Antibody Fv variants against a bacterial macroglobulin domain-containing protein

An arginine stands out from one strand of the target, ringed in the starting model by acidic side chains of the antibody's light chain. The target is a macroglobulin domain-containing protein from candidate-phyla bacteria, or possibly one domain of it. All structures and binding effects here are computed, and experiments could show something different.

Target sequence: MGVGVALLMLAAVASAQDGFRVTHTADRSNPGQTRINGTVFNDNRLDAVDVYVTAEALDASGKTVARGIAFVSPSIASGRSASFSATVPTMPGATSYRARVSSFRFGAGLQSP

Starting Fv: VH: QITLKESGPTLVKPTQTLTLTCTVSGFSLTKFDVHWIRQPPGKALEWLGVIMNRGSTYYNAAFMSRLTITKDNSKNQVVLTMNNMDPVDTATYYCARNLPGVLPLGYWGQGTLVTVSS VL: DIQMTQSPSSLSASVGDRVTITCKASQDIENAVAWYQQKPGKAPKLLIYDANILHTGVPDRFSGSGYGTDFTFTISSLQPEDIATYFCQQEDLKVSTFGQGTKLEIK

Co-folded model of the target and the binder:
Amino acid sequence: MGVGVALLMLAAVASAQDGFRVTHTADRSNPGQTRINGTVFNDNRLDAVDVYVTAEALDASGKTVARGIAFVSPSIASGRSASFSATVPTMPGATSYRARVSSFRFGAGLQSP
Amino acid sequence: QITLKESGPTLVKPTQTLTLTCTVSGFSLTKFDVHWIRQPPGKALEWLGVIMNRGSTYYNAAFMSRLTITKDNSKNQVVLTMNNMDPVDTATYYCARNLPGVLPLGYWGQGTLVTVSS
Amino acid sequence: DIQMTQSPSSLSASVGDRVTITCKASQDIENAVAWYQQKPGKAPKLLIYDANILHTGVPDRFSGSGYGTDFTFTISSLQPEDIATYFCQQEDLKVSTFGQGTKLEIK
Repeated sequence: MGVGVALLMLAAVASAQDGFRVTHTADRSNPGQTRINGTVFNDNRLDAVDVYVTAEALDASGKTVARGIAFVSPSIASGRSASFSATVPTMPGATSYRARVSSFRFGAGLQSP
Repeated sequence: QITLKESGPTLVKPTQTLTLTCTVSGFSLTKFDVHWIRQPPGKALEWLGVIMNRGSTYYNAAFMSRLTITKDNSKNQVVLTMNNMDPVDTATYYCARNLPGVLPLGYWGQGTLVTVSS
Repeated sequence: DIQMTQSPSSLSASVGDRVTITCKASQDIENAVAWYQQKPGKAPKLLIYDANILHTGVPDRFSGSGYGTDFTFTISSLQPEDIATYFCQQEDLKVSTFGQGTKLEIK
């Protein structure tokens, strides 16, 4: 078992895409808006620039029923992390949430597809 | 209180460069992305591009060879530049902003008609 | 690049009728669809997003549904002020695509 896997097992739901890991928790205290707070870890060898996260509310069948977008950081250096807060419309059928990096570029002169 | 307003020339000759300015009020360009959309008379909306709050730009592939979007955060201005205008580029041009924290475009300018003809 | 195919292109209906407009995405986009109303000479107005979330201030006779590639927009009881062109849009952070529109008229 890797140290990274053990580190993330106690944080709510985590995702890994494009060399990022994203952890999050959901605060459903507001009746119309659920706040998703979390951390983006840049496991890439390059700095990530202009990082955005999309948070999604999922129903019991795993379908997306709402989403929200947050700007995370102008820069996350290789091996570093940044916190974020996103707001997702509260949906009665939502049973879980996920969050992932949805836009970024690698350092000056590089672009992610 | 949130407003966007397009301004610039209403008549442009073929081959000339169009420059349009979107002046915003009631929000900061450092916090929100601004989109440009156009609509030829009687036709569908065409998304042109976006300038994000941090200044990154993304363009519709059909226009990216002749389209540039820039901004000046302190002046509350977003500028569209489109080179080599042609009569088929005659359209109403809109700038628009998304709703807070979600993707759909909830705030639109009134639009400005740009006619491209000799 | 995702295409949004909207149907019908035009529609004529009576006050009080139930009106249905469809939009088909060329790829699975989950629920990432918005619907706009555009009256002549005006900018588009957002009605629905995330396929079925009603924007604040929009009358509840408007609704939306769908997931994946097939989406439906409904006016439960058509009103005279609903004369407009309606557009669907694929919601995306970096690139967006509109349907070609549906012109709705009252007969």

Binder residues are labelled heavy or light and numbered sequentially along each chain. The arginine is target R67, and its acidic partners are light E30, D50 and E91. Heavy CDR-H3 lies against target I69, while CDR-H2 meets target D50, Y52, F71 and R105. Each round makes one substitution in the template, the best design so far, beginning with the starting Fv.

Round 1. Light I53M appears detrimental to predicted binding. In the template, this CDR-L2 isoleucine rests against target P89 and M91, whereas the methionine variant cannot be placed reliably. A compact, branched side chain may suit this hydrophobic patch better than a long, flexible one. Isoleucine stays.

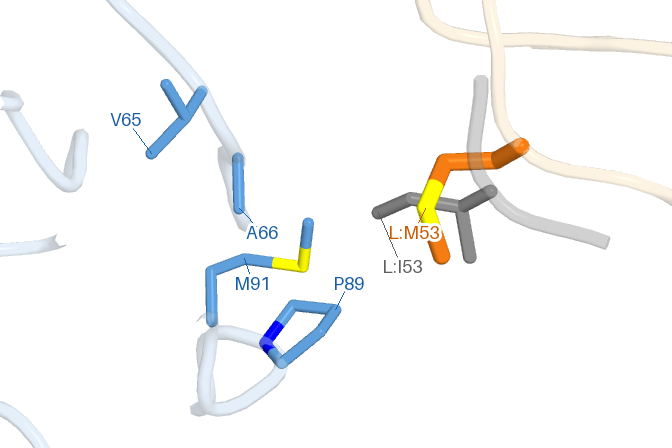
Light I53M near target V65, A66, P89 and M91, with the old side chain gray, the new one orange and target residues blue. Dashes in these pictures mark polar contacts in a single prediction; the text follows the consensus of the predictions, so the two can differ.

Round 2. Relative to the template, heavy N53Y makes the modelled interaction weaker. The CDR-H2 asparagine hydrogen-bonds to target Y52. No dependable structure emerges with tyrosine, so crowding by the larger ring is only a possible cause. Asparagine is retained.

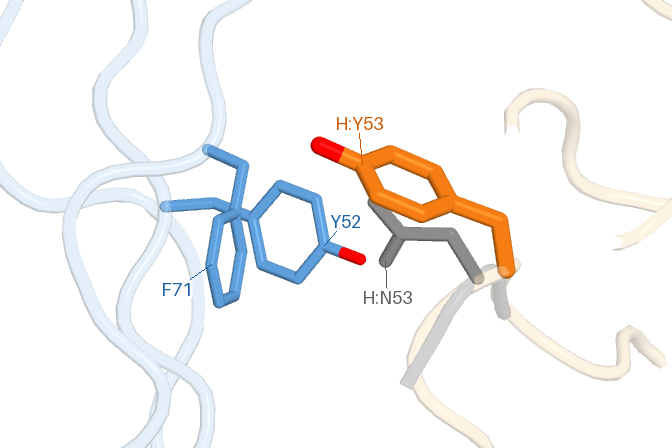
Heavy N53Y beside target Y52 and F71.

Round 3. Note: light E91Q is expected to leave the strength of the complex about unchanged. The CDR-L3 glutamate forms a salt bridge with target R67, which the neutral glutamine only grazes. Light E30 and D50 may already supply enough countercharge for that arginine. The template keeps glutamate.

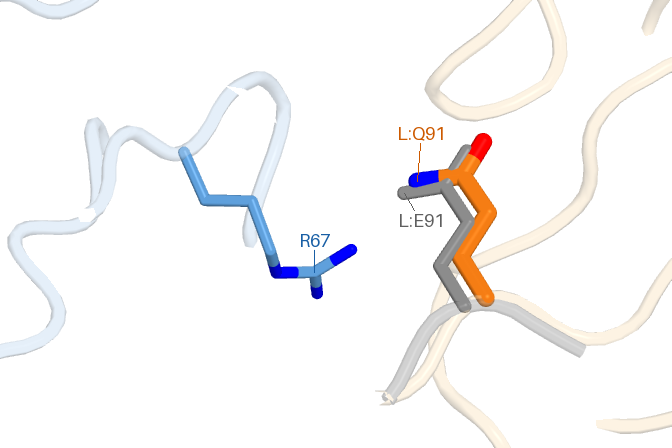
Light E91Q beside target R67.

Round 4. With light D50T, the modelled complex seems more loosely bound. The CDR-L2 aspartate pairs with the charge of target R67 and also hydrogen-bonds to its backbone. The variant's geometry is uncertain, but an uncharged threonine cannot make the salt bridge, which may account for the loss. Aspartate stays.

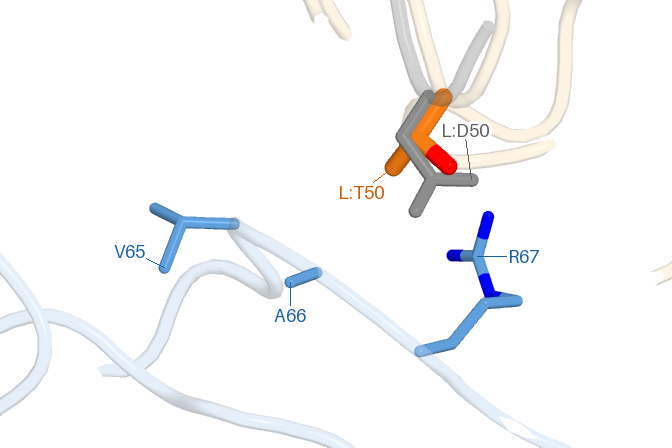
Light D50T alongside target V65, A66 and R67.

Round 5. Light L93N likely makes the Fv a looser binder than the template, by prediction. The CDR-L3 leucine sits against target I69 and S102, and the asparagine variant has no trustworthy placement. A polar amide is plausibly a poor replacement for leucine next to an isoleucine. The substitution is dropped.

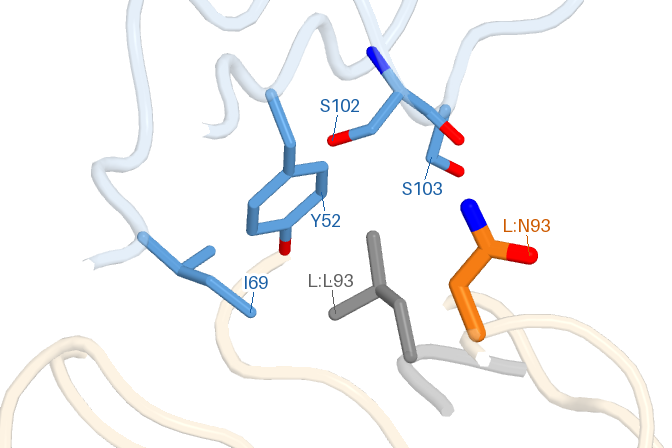
Light L93N laid onto the template's pose, with target Y52, I69, S102 and S103.

Round 6. With heavy R54L, the computed affinity for the target falls. This CDR-H2 arginine lies against target D50 and F71. Leucine offers hydrocarbon bulk without a charge, perhaps a poor match for the target aspartate, though its own contacts are unresolved. The template is unchanged.

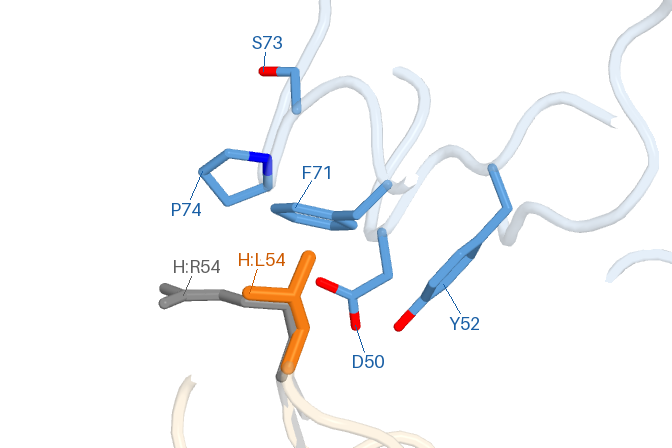
Heavy R54L overlaid on the template's pose, near target D50, Y52, F71 and P74.

Round 7. Heavy R54T appears to harm binding in the model. Threonine is polar, but it is short and branched and probably cannot span target D50 and F71 as arginine does. The prediction gives no firm arrangement to confirm this. Arginine stays.

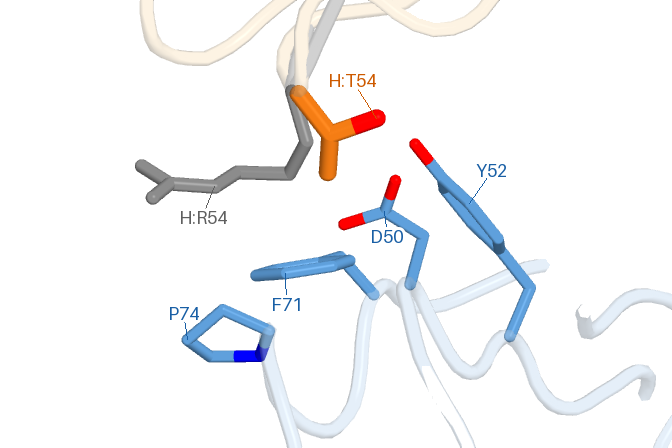
Heavy R54T superimposed on the template's pose, with target D50, Y52, F71 and P74.

Round 8. Compared with the template, heavy G101L weakens the predicted interaction. The CDR-H3 glycine makes a backbone-to-backbone hydrogen bond with target I69. Such a close approach to a strand may leave little room for a side chain, and the leucine variant finds no convincing fit. Glycine is kept.

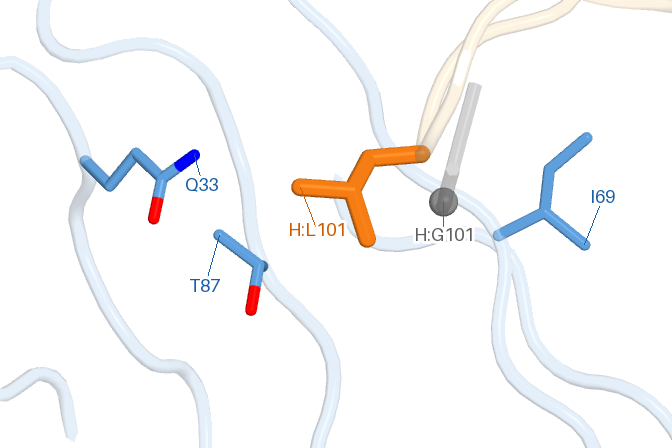
Heavy G101L near target Q33, I69 and T87.

Round 9. Note: heavy S56T is expected to strengthen the complex greatly. The CDR-H2 serine hydrogen-bonds to target D50 and R105, while threonine only brushes those residues and target S103. Nearby, heavy R54 gains packing against target Y52. The direct contacts do not explain so large a gain, although the added methyl group may influence how the loop sits. This variant becomes the template.

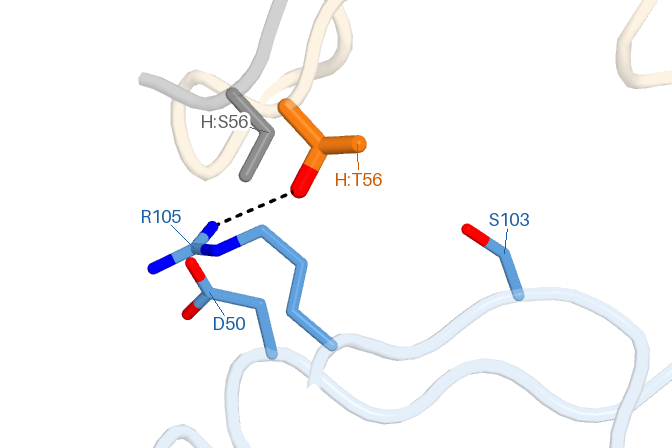
Heavy S56T among target D50, S103 and R105.

Round 10. With heavy L103E, the predicted complex seems far more loosely bound. The CDR-H3 leucine makes hydrophobic contact with target I69, and no reliable binding mode emerges for glutamate. The cost of burying a charge against a nonpolar side chain is a reasonable explanation. Leucine stays.

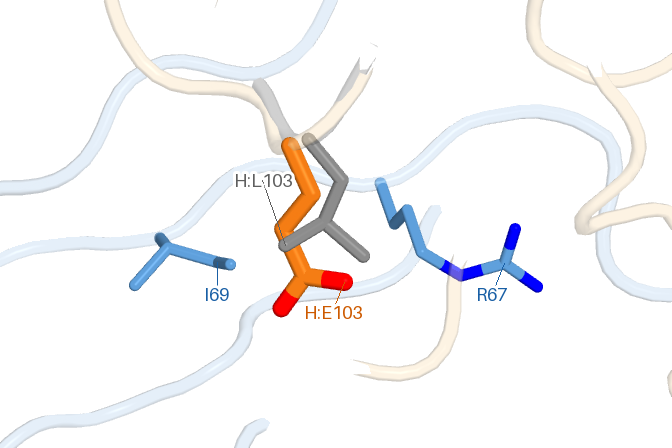
Heavy L103E laid onto the template's pose, beside target R67 and I69.

Round 11. Heavy R54V is predicted to make the Fv a much looser binder than the template. The arginine now lies against target D50, Y52 and F71, with a salt bridge to the aspartate and a hydrogen bond from its own backbone to the tyrosine. The valine variant cannot be positioned with confidence, and it presumably misses both the reach and the charge. It is set aside.

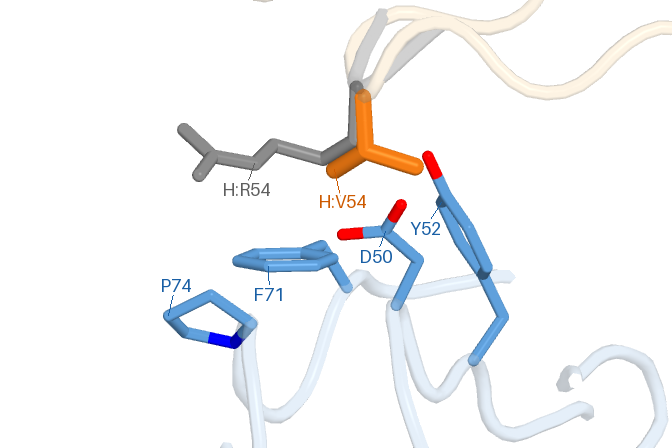
Heavy R54V overlaid on the template's pose, among target D50, Y52, F71 and P74.

Round 12. With heavy R54K, the predicted affinity falls sharply. Lysine keeps the positive charge, yet yields no dependable counterpart to the arginine's contacts with target D50, Y52 and F71. Charge alone therefore seems insufficient in this template, where the flat guanidinium group may also matter. Arginine is retained.

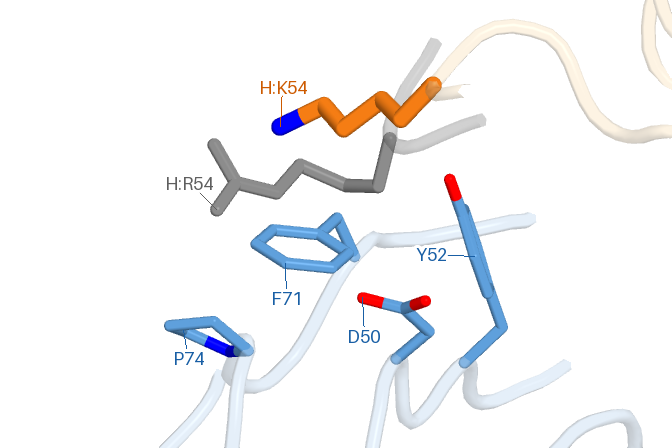
Heavy R54K near target D50, Y52, F71 and P74.

Round 13. Heavy Y58H appears strongly detrimental to modelled binding. The CDR-H2 tyrosine hydrogen-bonds to target S103, which the shorter histidine scarcely reaches. Heavy T56 gains a hydrogen bond to target D50, but heavy R54 loses its packing against target Y52. The losses apparently outweigh the gain, and tyrosine stays.

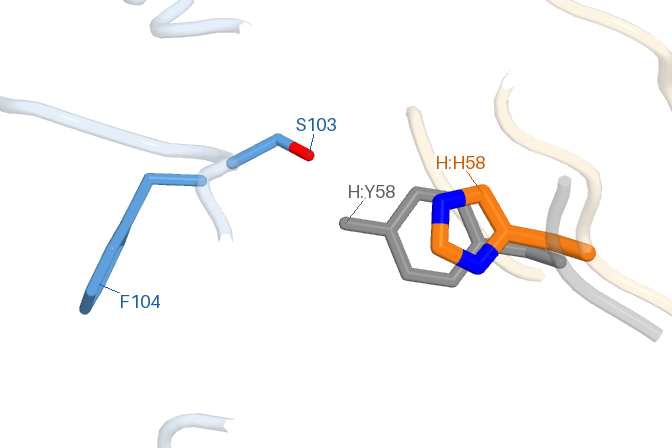
Heavy Y58H beside target S103 and F104.

Round 14. Relative to the template, heavy Y58R makes the computed interaction much weaker. Tyrosine supplies the hydrogen bond to target S103, while the arginine variant's contacts remain undetermined. Together with round 13, this suggests a need for a rigid ring that holds a polar group at the proper distance. The template is unchanged.

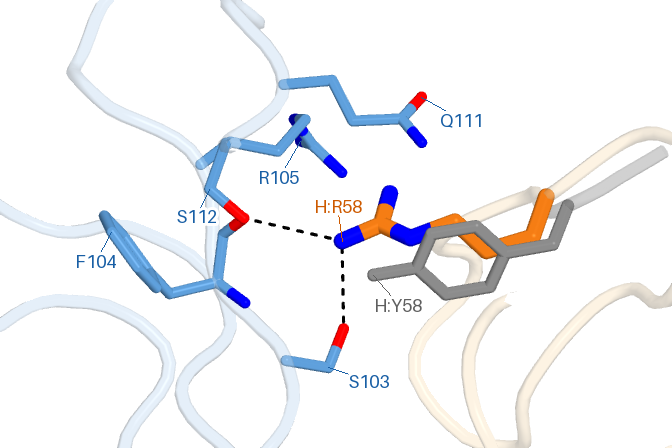
Heavy Y58R with target S103, F104, R105, Q111 and S112.

Round 15. Note: light K94H is expected to weaken the complex. The CDR-L3 lysine only skims target S102, whereas histidine presses against target S103 and hydrogen-bonds to it. However, heavy Y58 loses its own bond to that serine, and heavy R54 loses its packing and backbone hydrogen bond with target Y52. The local gain seems to come at the heavy chain's expense, so lysine stays.

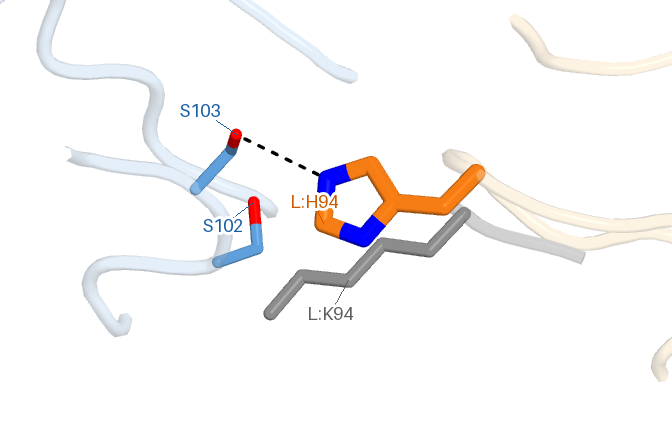
Light K94H next to target S102 and S103.

Round 16. With heavy M52V, the complex seems far more loosely bound in the model. The CDR-H2 methionine leans on target Y52. The valine variant gives no settled structure, but its short, branched side chain probably cannot reach the ring in the same way. Methionine is kept.

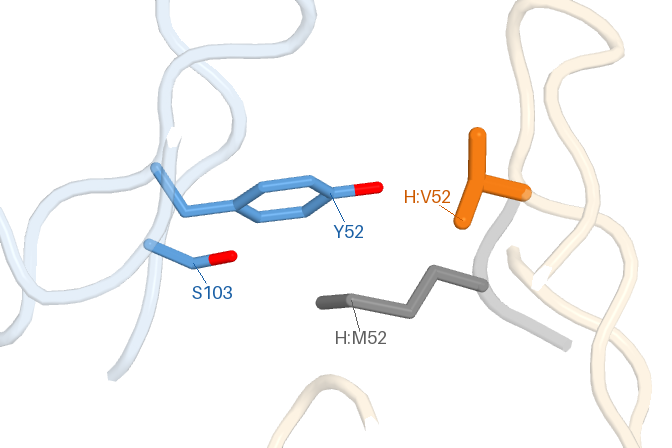
Heavy M52V near target Y52 and S103.

Round 17. Heavy D33P likely makes the Fv a far tighter binder than the template, as modelled. The CDR-H1 aspartate has no consistent target contact, while proline nestles against target Y52. CDR-H2 adjusts as well, with new packing of heavy M52 against target D50 and of heavy N53 against target F71. Heavy R54 trades its salt bridge with target D50 for a backbone hydrogen bond, and loses its contacts with target Y52. Replacing an idle charge with a nonpolar ring beside the tyrosine plausibly drives the gain. This variant becomes the template.

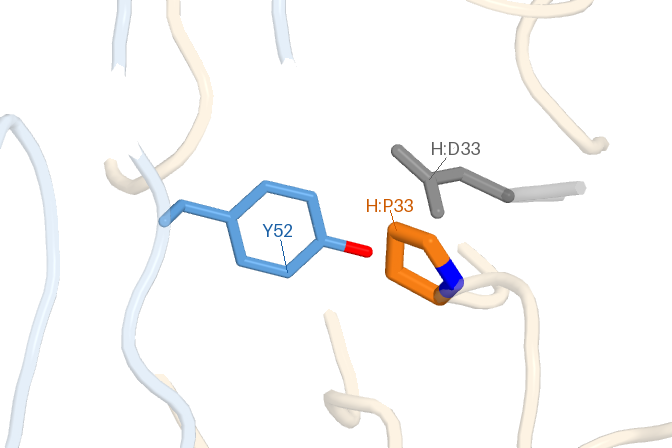
Heavy D33P beside target Y52.

Round 18. With heavy R54A, the predicted affinity rises. In this template the arginine rests on target V49 and P74 and bonds to target D50 through its backbone. Alanine preserves that bond and the contact with target P74. Elsewhere, light N31 loses its contacts with target T64, and light D50 loses its bond to the backbone of target R67. With its salt bridge already gone, the long arginine may be dispensable, unlike in rounds 6, 7, 11 and 12. Alanine is tested only alongside heavy P33, however, so the effects of small size and of the changed setting cannot be separated. The substitution is carried forward.

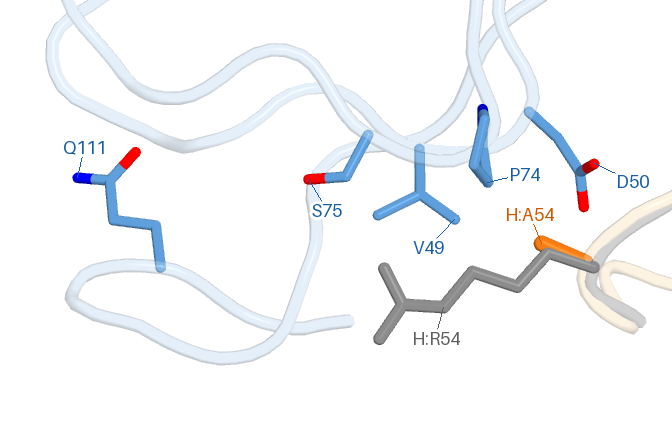
Heavy R54A among target V49, D50, P74 and S75.

The best design overall is the round 18 variant, which combines heavy D33P, R54A and S56T with the starting light chain. It is predicted to bind far better than the starting Fv, and its interface is modelled with confidence.

Final Fv: VH: QITLKESGPTLVKPTQTLTLTCTVSGFSLTKFPVHWIRQPPGKALEWLGVIMNAGTTYYNAAFMSRLTITKDNSKNQVVLTMNNMDPVDTATYYCARNLPGVLPLGYWGQGTLVTVSS VL: DIQMTQSPSSLSASVGDRVTITCKASQDIENAVAWYQQKPGKAPKLLIYDANILHTGVPDRFSGSGYGTDFTFTISSLQPEDIATYFCQQEDLKVSTFGQGTKLEIK

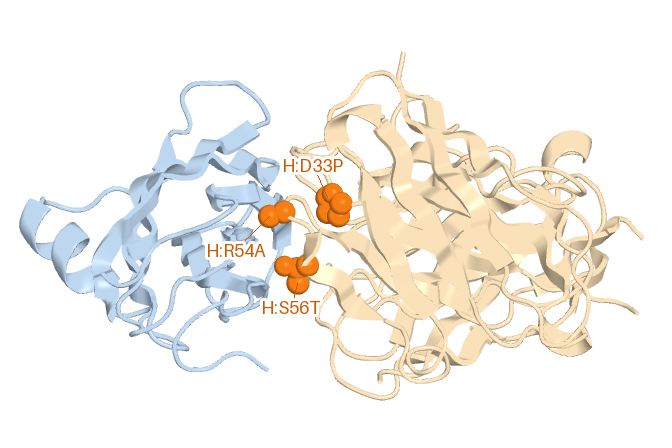
The whole final complex, with the target pale blue, the binder pale orange and the side chains that differ from the start as orange spheres.

The predictions favor a binder that surrounds target Y52 with nonpolar side chains and offers hydrogen bonds to target D50. In the final model, heavy P33, M52 and N53 and light L93 all touch the tyrosine, while the backbone of heavy residues 53 to 56 engages the aspartate. Threonine is preferred to serine at heavy 56, where it now hydrogen-bonds to target D50 and R105. Heavy 58 favors tyrosine, which ends up bonded to the backbone of target F104. Heavy 54 depends on context: arginine beats every replacement tried alongside heavy D33, but alanine beats arginine alongside heavy P33.

At target I69, the models favor glycine at heavy 101 for backbone pairing and leucine at heavy 103 for hydrophobic contact. Target R67 is met by acidic light E30 and D50. Of these only light D50 is varied, and it is worth keeping, whereas the charge at light 91 looks optional. Light Y67 covers target K63 and T64 but is untested, and light 53 favors isoleucine over methionine.

The predictions argue against extra bulk at heavy 53 or 101, shorter side chains at heavy 52 or 58, and polar or charged replacements for the leucines at heavy 103 and light 93. They also disfavor a new contact that displaces established ones, as histidine at light 94 appears to do.